Design review of a nanobody against a Cytophagales RES domain-containing protein

The starting design was a 122-residue nanobody (VHH), placed against loops and a strand of a RES domain-containing protein from Cytophagales. All structures and all effects on binding described here came from computational prediction, with no laboratory test behind them.

Target sequence, possibly one domain of the protein: MLVFRIEKKKYQPTYPPHGSRFANGRWSTKDMWVVYTSENIALAKLETLANSGSRIPQNRFVLTLEIDDDTPLAEITVNDLPQNWHDYPSPKQLAEIVKDIMNSQLYVGAIVPSVQSPREKNILLFPEHPEFGRCVSRLDETDEYFDPRLK

Starting nanobody: QVQLVESGGGLVQAGGSLRLSCAASGSISSFKVVGWYRQAPGKQRELVAVIYKKGRTRYADSVEGRSTISSDNAKNTVYLQLSSLKPEDTAVYYCNAQGRYYGVNAEKYDYWGQGTQVTVSS

Structure prediction before any mutation:
């Protein structure tokens, strides 16, 4: 399956991506190495816009990753989550659920619902998993433009 | 309400082999992953081998090349074949299964067996 992540171009030499290591996110804390990806580029752009404040994102590229079809991924559904999972700021329980999955060493990543597009999925990847390099391949890095009318 | 029962442990000479069995009270194919863990006295529980629903397997480095995990869905049983056993393989071996759906709630459940002792003598 293909997954997509939008990054600042200054991070383009870095692989695997730094991911959550710079800030807490909905599904992770700074002490966790979690790479956020989306199931399509439009969703990745929407997620980037939601986290960019009032400014239009600039100097970005799309990282396209291929996940091998038999890769072990945990599947988290809305029914697995506290009722307030979509809140901002997010409940601490979300990062705790993902931390438990990551620390089990059973899954290369986790499929999670998107607050921005609830019928679509984001894919969390765990670069520290021993099989990450075999399961996840870097396919493409292409500059991505954000039209100013998106804000 | 899923029960896991391990069997096949015992005393074996170094260089020998054992086949561990984990029988489930429900359909084994309903689990996302089934695996074997072990715990030696004074040590943390560690992964030995896992088999995923789609048939992919993964082994700890310490047993790679000396172990085979397999499933028999008709018997609701997962097997761990251990060979070329070493005294360092002495531990209690636990079966673990993770399922997604039980009853009305779509929650993930961890199920553990009681453990079976493996003792490897020199």
């Amino acid at each position: 399956m293909l997954v997509f992540r939008i990054e600042k171009k200054k991070y383009q030499p870095t692989y695997p991506p730094h991911g959550s290591r710079f800030a807490n996110g909905r599904w992770s804390t700074k002490d966790m190495w979690v790479v956020y990806t989306s199931e399509n580029i439009a969703l990745a752009k929407l997620e980037t816009l939601a986290n960019s404040g009032s400014r239009i994102p600039q100097n970005r590229f799309v990282l396209t990753l291929e996940i091998d079809d038999d890769t072990p991924l945990a599947e988290i559904t809305v029914n697995d989550l506290p009722q307030n999972w979509h809140d901002y700021p997010s409940p601490k329980q979300l990062a705790e659920i993902v931390k438990d999955i990551m620390n089990s060493q059973l899954y290369v990543g986790a499929i999670v619902p998107s607050v921005q597009s609830p019928r679509e999925k984001n894919i969390l990847l765990f670069p520290e998993h021993p099989e990450f390099g075999r399961c996840v391949s870097r396919l493409d890095e292409t500059d991505e433009y954000f039209d100013p009318r998106l804000k | 309400q899923v029960q896991l029962v391990e069997s096949g442990g015992g005393l074996v000479q170094a260089g020998g082999s054992l086949r561990l069995s984990c029988a489930a009270s429900g359909s084994i194919s309903s689990f996302k992953v089934v695996g074997w863990y072990r715990q030696a006295p004074g040590k943390q529980r560690e992964l030995v081998a896992v088999i995923y629903k789609k048939g992919r397997t993964r082994y700890a480095d310490s047993v790679e090349g000396r172990s085979t995990i397999s499933s028999d869905n008709a018997k609701n049983t997962v097997y761990l074949q251990l060979s070329s056993l070493k005294p360092e393989d002495t531990a209690v071996y636990y079966c673990n299964a993770q399922g997604r759906y039980y009853g009305v709630n779509a929650e993930k459940y961890d199920y553990w067996g009681q453990g079976t002792q493996v003792t490897v003598s020199s």

Numbering runs sequentially along each chain rather than by an antibody scheme. In CDR2, Y52 lay against target P72 and L106, R56 formed salt bridges with target D70 and E131, and R58 hydrogen-bonded to the backbone of target Q105. K32 in CDR1 paired with target E75, and R100 in CDR3 with target D80. Each round mutated the nanobody's parent sequence, meaning the best design up to that point.

Round 1. Y52F+A106V changed a tyrosine that rested on target P72 and L106 and hydrogen-bonded to the L106 backbone, along with a CDR3 alanine that had no regular partner. Under these mutations, predicted affinity went down sharply. The variant could not be placed reliably on the target. Phenylalanine keeps the ring but lacks the hydroxyl, so a lost hydrogen bond may have been responsible, although A106V could have contributed.

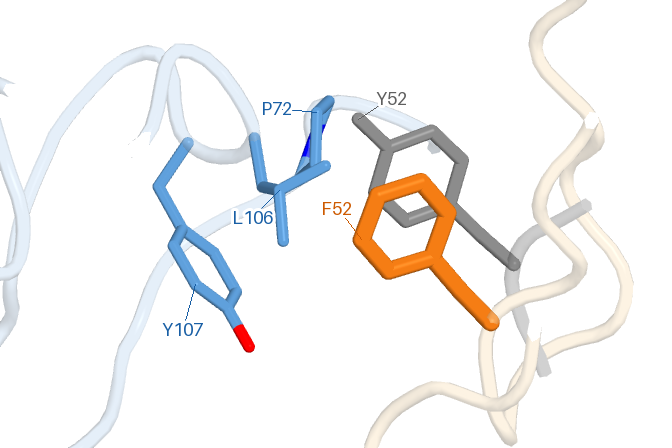
Y52F beside target P72, L106 and Y107, with the old side chain in gray, the new one in orange and target residues in blue. The close-ups each come from a single predicted structure, whose polar contacts are dashed; a bond that most other predictions lack is treated as absent in the text.

Round 2. R100N+K108I replaced the arginine paired with target D80 and a CDR3 lysine with no lasting contact. The variant was expected to show much weaker binding than the parent. No dependable binding mode emerged. Asparagine cannot form a salt bridge, and together the mutations removed two positive charges from a loop facing acidic residues, which probably mattered.

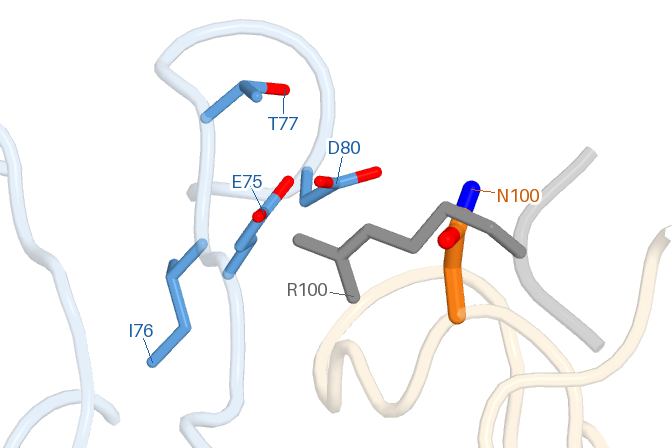
R100N with target E75, I76, T77 and D80.

Round 3. K54E reversed the charge of a CDR2 lysine that only grazed target D69. The variant's modelled affinity was far lower than the parent's, and its position on the target became uncertain. A glutamate near target D69 and D70 would likely be repelled, which suggested that even a light contact can be sensitive to charge.

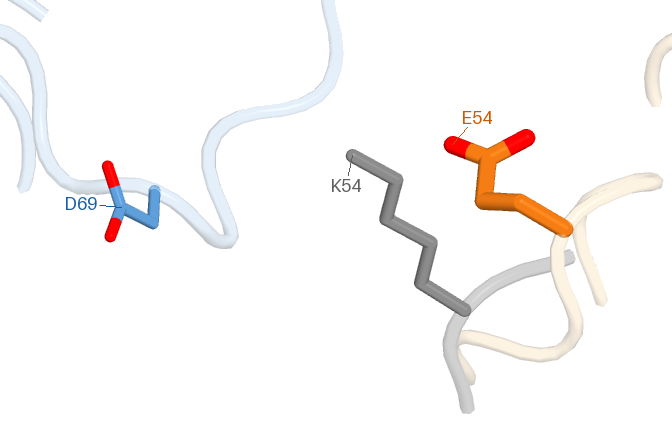
K54E next to target D69.

Round 4. R58Y+R100Y exchanged the arginines that engaged the backbone of target Q105 and the side chain of target D80. Swapping in the tyrosines left the nanobody a much weaker predicted binder, without a settled orientation. A rigid, neutral ring probably could not reproduce arginine's charge or flexible hydrogen bonding, but the two effects could not be separated.

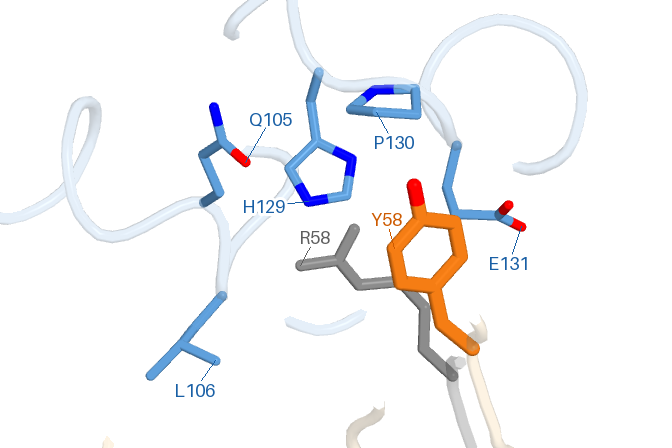
R58Y among target Q105, L106, H129, P130 and E131.

Round 5. R56P+Y101R altered a CDR3 tyrosine with no consistent contact and a well-connected CDR2 arginine. R56 lay against target D70 and P72, hydrogen-bonded to the D70 backbone and formed salt bridges with D70 and E131, despite the like charge of target R134 nearby. Computed affinity went down, and the complex was poorly defined. Proline offers neither the charge nor the reach for those bonds and may have distorted the loop. The part played by Y101R was unknown.

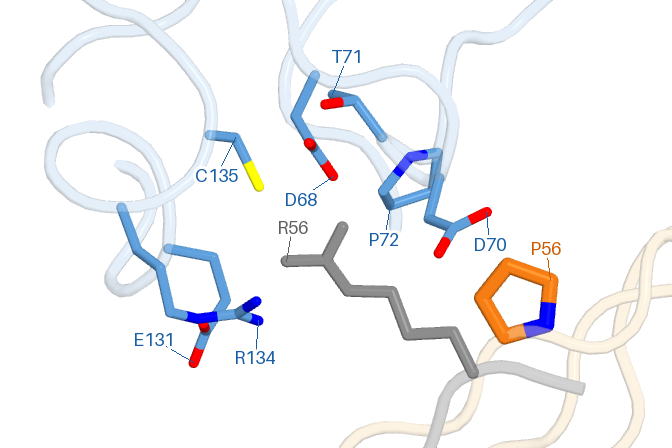
R56P with target D70, P72, E131 and R134.

Round 6. V33F+R56D enlarged a CDR1 valine that brushed target L106 and Y107, and made the arginine between target D70 and E131 acidic. The variant was predicted to bind far more weakly than the parent. It found no convincing placement. Aspartate would presumably repel both former salt-bridge partners, and phenylalanine may have been too bulky at position 33.

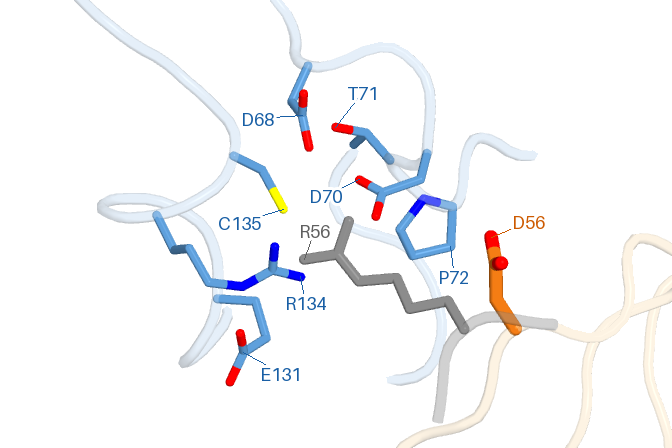
R56D with target D70, P72, E131 and R134.

Round 7. K32H+R56F replaced the lysine paired with target E75 and, again, the arginine bridging target D70 and E131. Modelled affinity was lower than the parent's, and the fit was unresolved. Phenylalanine could in principle cover target P72 but cannot pair with acids. Three different replacements of R56 had now fared poorly, pointing to a need for arginine, though each came with a second mutation.

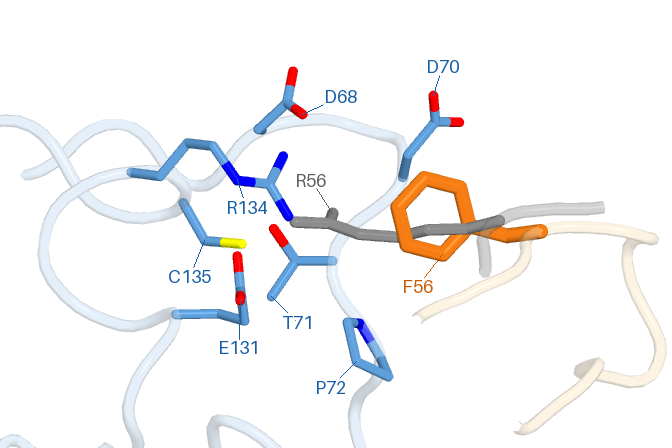
R56F with target D70, P72, E131 and R134.

Round 8. Y52E+R100Y removed the ring on target P72 and L106 together with the arginine paired with target D80. The swap left the nanobody a far weaker binder in the prediction, with no trustworthy arrangement on the target. Glutamate is a poor match for a nonpolar surface, and tyrosine cannot form the salt bridge, so either mutation might have sufficed.

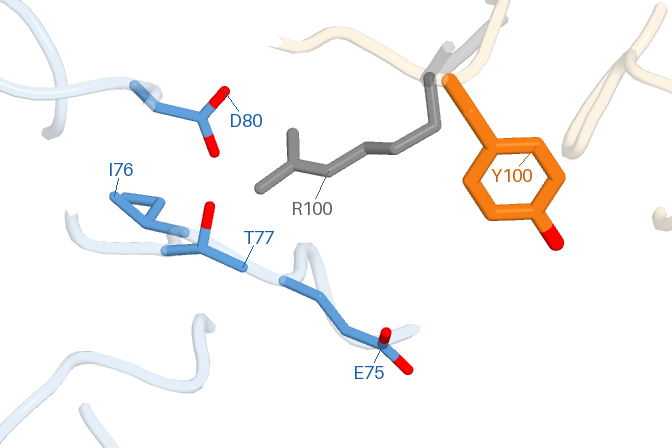
R100Y near target E75, I76, T77 and D80, with the variant superposed on the earlier design's pose.

Round 9. Y52K changed only the tyrosine that covered target P72 and L106 and bonded to the L106 backbone. Under this mutation, predicted affinity fell, and the nanobody's placement was uncertain. Lysine can donate a hydrogen bond but has no flat ring. Taken with the phenylalanine and glutamate variants, this suggested that the site favored ring and hydroxyl together.

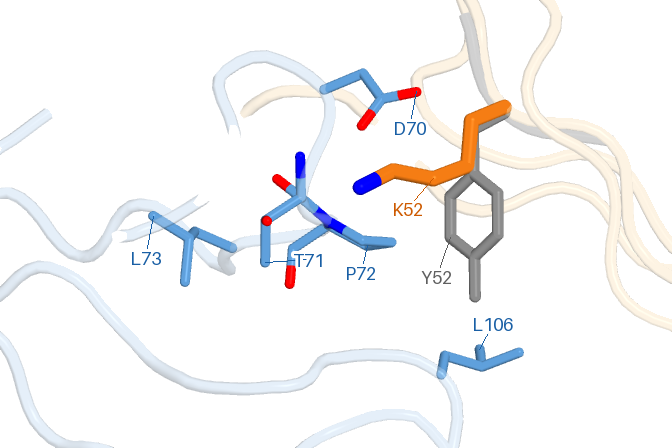
Y52K near target D70, P72, L73 and L106, with the variant superposed on the earlier design's pose.

Round 10. K32D reversed the charge of the CDR1 lysine that formed a salt bridge with target E75. The variant was expected to bind more strongly than the parent, and it became the new parent sequence. D32 gave up the salt bridge and made only glancing contact with target Y107, which did not explain the gain. Removing the lysine may have freed target E75 for another partner. It also made R56F the likelier culprit in round 7.

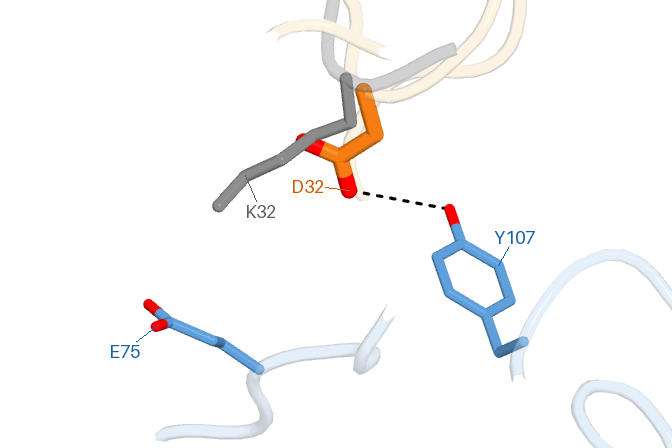
K32D with target E75 and Y107.

Round 11. R58E+G103D put acids in place of the arginine bonded to the backbone of target Q105 and a CDR3 glycine that, in this parent, shared a backbone hydrogen bond with target D80. Computed affinity was far lower than the parent's, and no clear binding mode remained. Glutamate cannot donate arginine's hydrogen bond, and aspartate beside target D80 would likely be repelled. Either could account for the result.

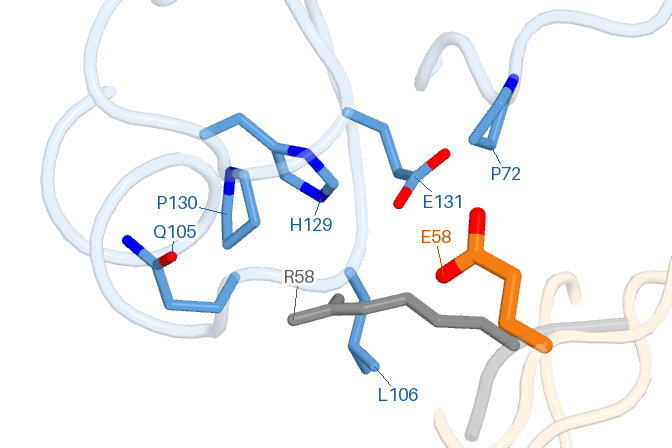
R58E with target P72, Q105, L106, H129 and E131.

Round 12. Y102N shortened a CDR3 tyrosine that nestled against target A74, I76 and I101. Swapping in asparagine left the nanobody a much weaker predicted binder that could not be positioned with any certainty. A small polar side chain presumably left this hydrophobic patch, between a strand and a helix, uncovered.

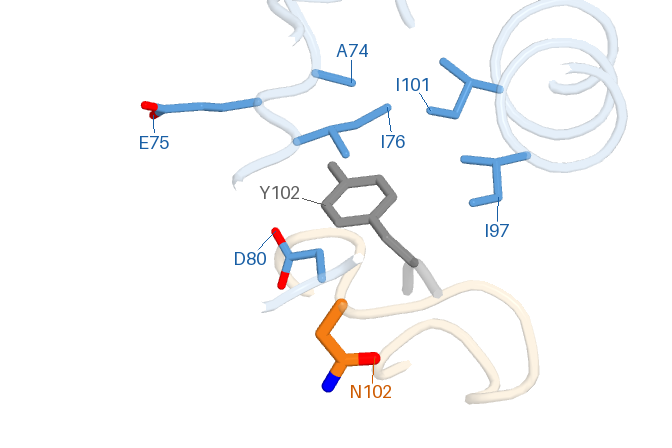
Y102N with target A74, E75, I76, I97 and I101.

Round 13. T57I+A106R changed a CDR2 threonine and a CDR3 alanine, neither in regular contact with the target. Under these mutations, modelled affinity went up, and both joined K32D in the parent sequence. Neither new side chain found a lasting partner, so direct contacts offered no explanation. Altered loop shape or added positive charge near an acidic surface were possibilities.

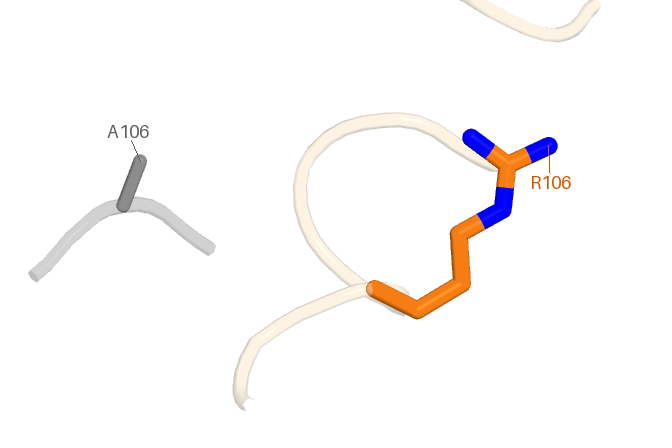
A106R, with the earlier binder superposed on the new pose and no target residue close enough to draw.

Round 14. R100K+V104A changed two CDR3 residues. In this parent, R100 lay against target E75, holding it by a salt bridge and a backbone hydrogen bond, while V104 bonded backbone to backbone with target D80. The variant was predicted to bind far more weakly than the parent. K100 paired with target D80 instead of E75, A104 only skimmed D80, and binder R58 gained contact with target E131. Keeping the positive charge apparently did not hold CDR3 in place, though V104A may have shared responsibility.

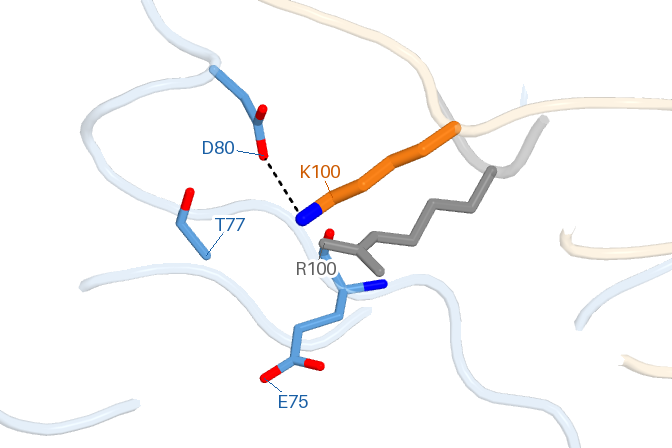
R100K with target E75, T77 and D80, with the earlier binder superposed on the new pose.

Round 15. R100S changed only the arginine that gripped target E75 through side chain and backbone. The variant's expected affinity was far below the parent's. S100 kept no consistent contact, losing even the backbone hydrogen bond that serine could in principle make. The long, charged side chain therefore seemed to anchor this stretch of the loop.

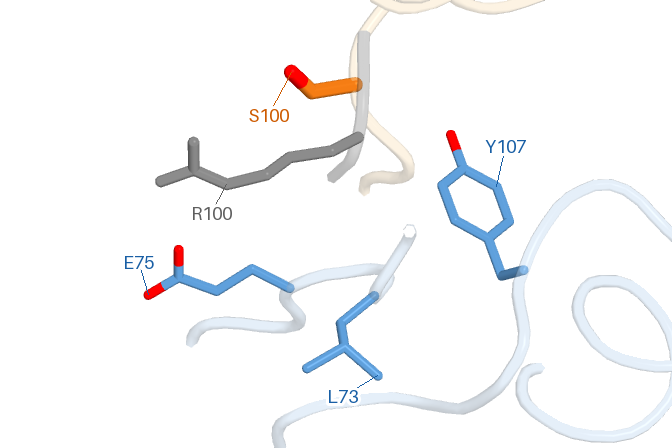
R100S with target L73, E75 and Y107.

Round 16. V33I+G99R enlarged a CDR1 valine lightly touching target L106 and Y107 and a CDR3 glycine lightly touching target Y107. The swap left the nanobody a much stronger predicted binder, and both mutations entered the parent sequence. I33 sat firmly against target L106 and Y107, R99 still only brushed Y107, and a hydrogen bond that binder D32 had by then formed with Y107 was lost. Isoleucine's extra carbon plausibly filled a gap too small for the phenylalanine of round 6, but G99R may also have helped through charge or loop stiffness.

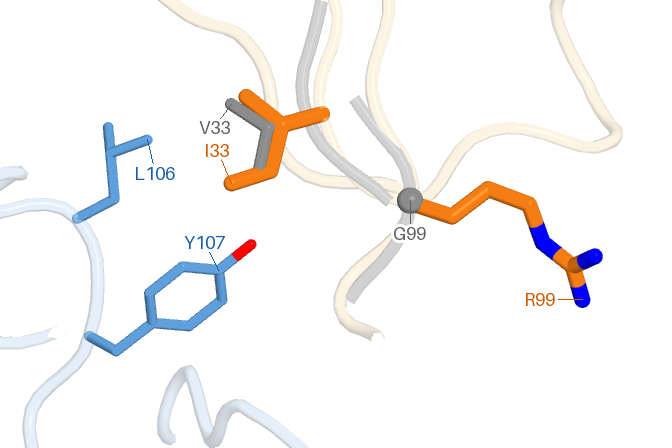
V33I+G99R with target L106 and Y107.

Round 17. G103E+V104M replaced a glycine that grazed target D80 and I97 and the valine whose backbone bonded to target D80. Under these mutations, computed affinity dropped steeply. E103 had no stable partner and M104 made only slight contact with D80. Binder R100 left target E75 for D80, binder Y101 settled against target D100 and I101, and binder K54 lost its bond to the backbone of target D69. An acid near D80, added bulk, or both had probably displaced CDR3.

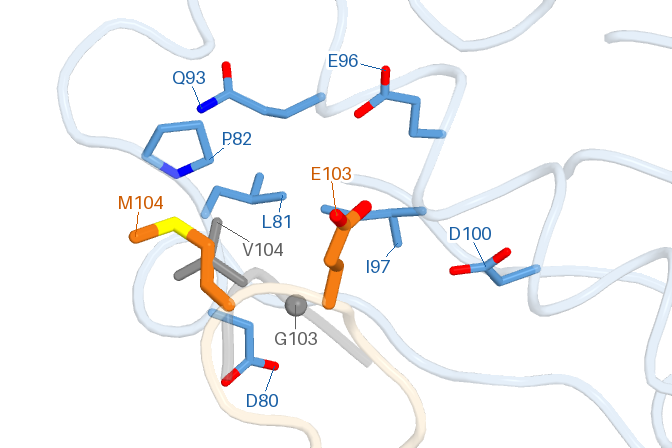
G103E+V104M with target D80, P82, Q93, I97 and D100.

The best design overall came from round 16 and carried K32D+V33I+T57I+G99R+A106R. It was predicted to bind far better than the start, with a confidently modelled interface.

Final nanobody: QVQLVESGGGLVQAGGSLRLSCAASGSISSFDIVGWYRQAPGKQRELVAVIYKKGRIRYADSVEGRSTISSDNAKNTVYLQLSSLKPEDTAVYYCNAQRRYYGVNREKYDYWGQGTQVTVSS

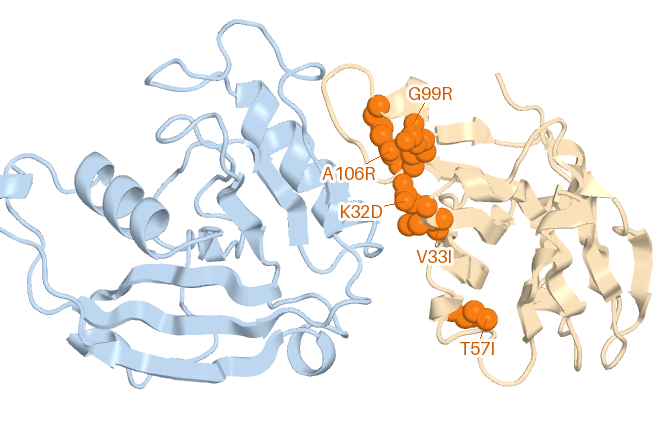
The whole final complex, with the target in pale blue, the binder in pale orange and side chains that differ from the start as orange spheres.

The predictions favored a binder that covered the target's nonpolar patches and met the surrounding acids with positive charge. Around target P72, L106 and Y107, that meant tyrosine at binder position 52 and modest aliphatic side chains, I33 and V50. Target A74, I101 and Y107 suited the large ring of binder Y102. Target E75 was best served by arginine at binder position 100, supported by Y101 and the backbone of Y102, while target D80 took the backbone of binder V104, a salt bridge from K108 and a hydrogen bond from Y109. CDR2 did best with its basic residues intact: K54 at target D69 and D70, R56 at target P72 and E131, and R58 at target Q105.

The predictions disfavored an acid at binder position 54, lysine at 52, and small polar residues at 100 or 102. On the weaker evidence of paired mutations, they also disfavored acids at 52, 56, 58 and 103, a ring at 33, lysine at 100 and replacement of V104. Position 32 was the exception on charge, favoring aspartate over lysine even at the cost of a salt bridge.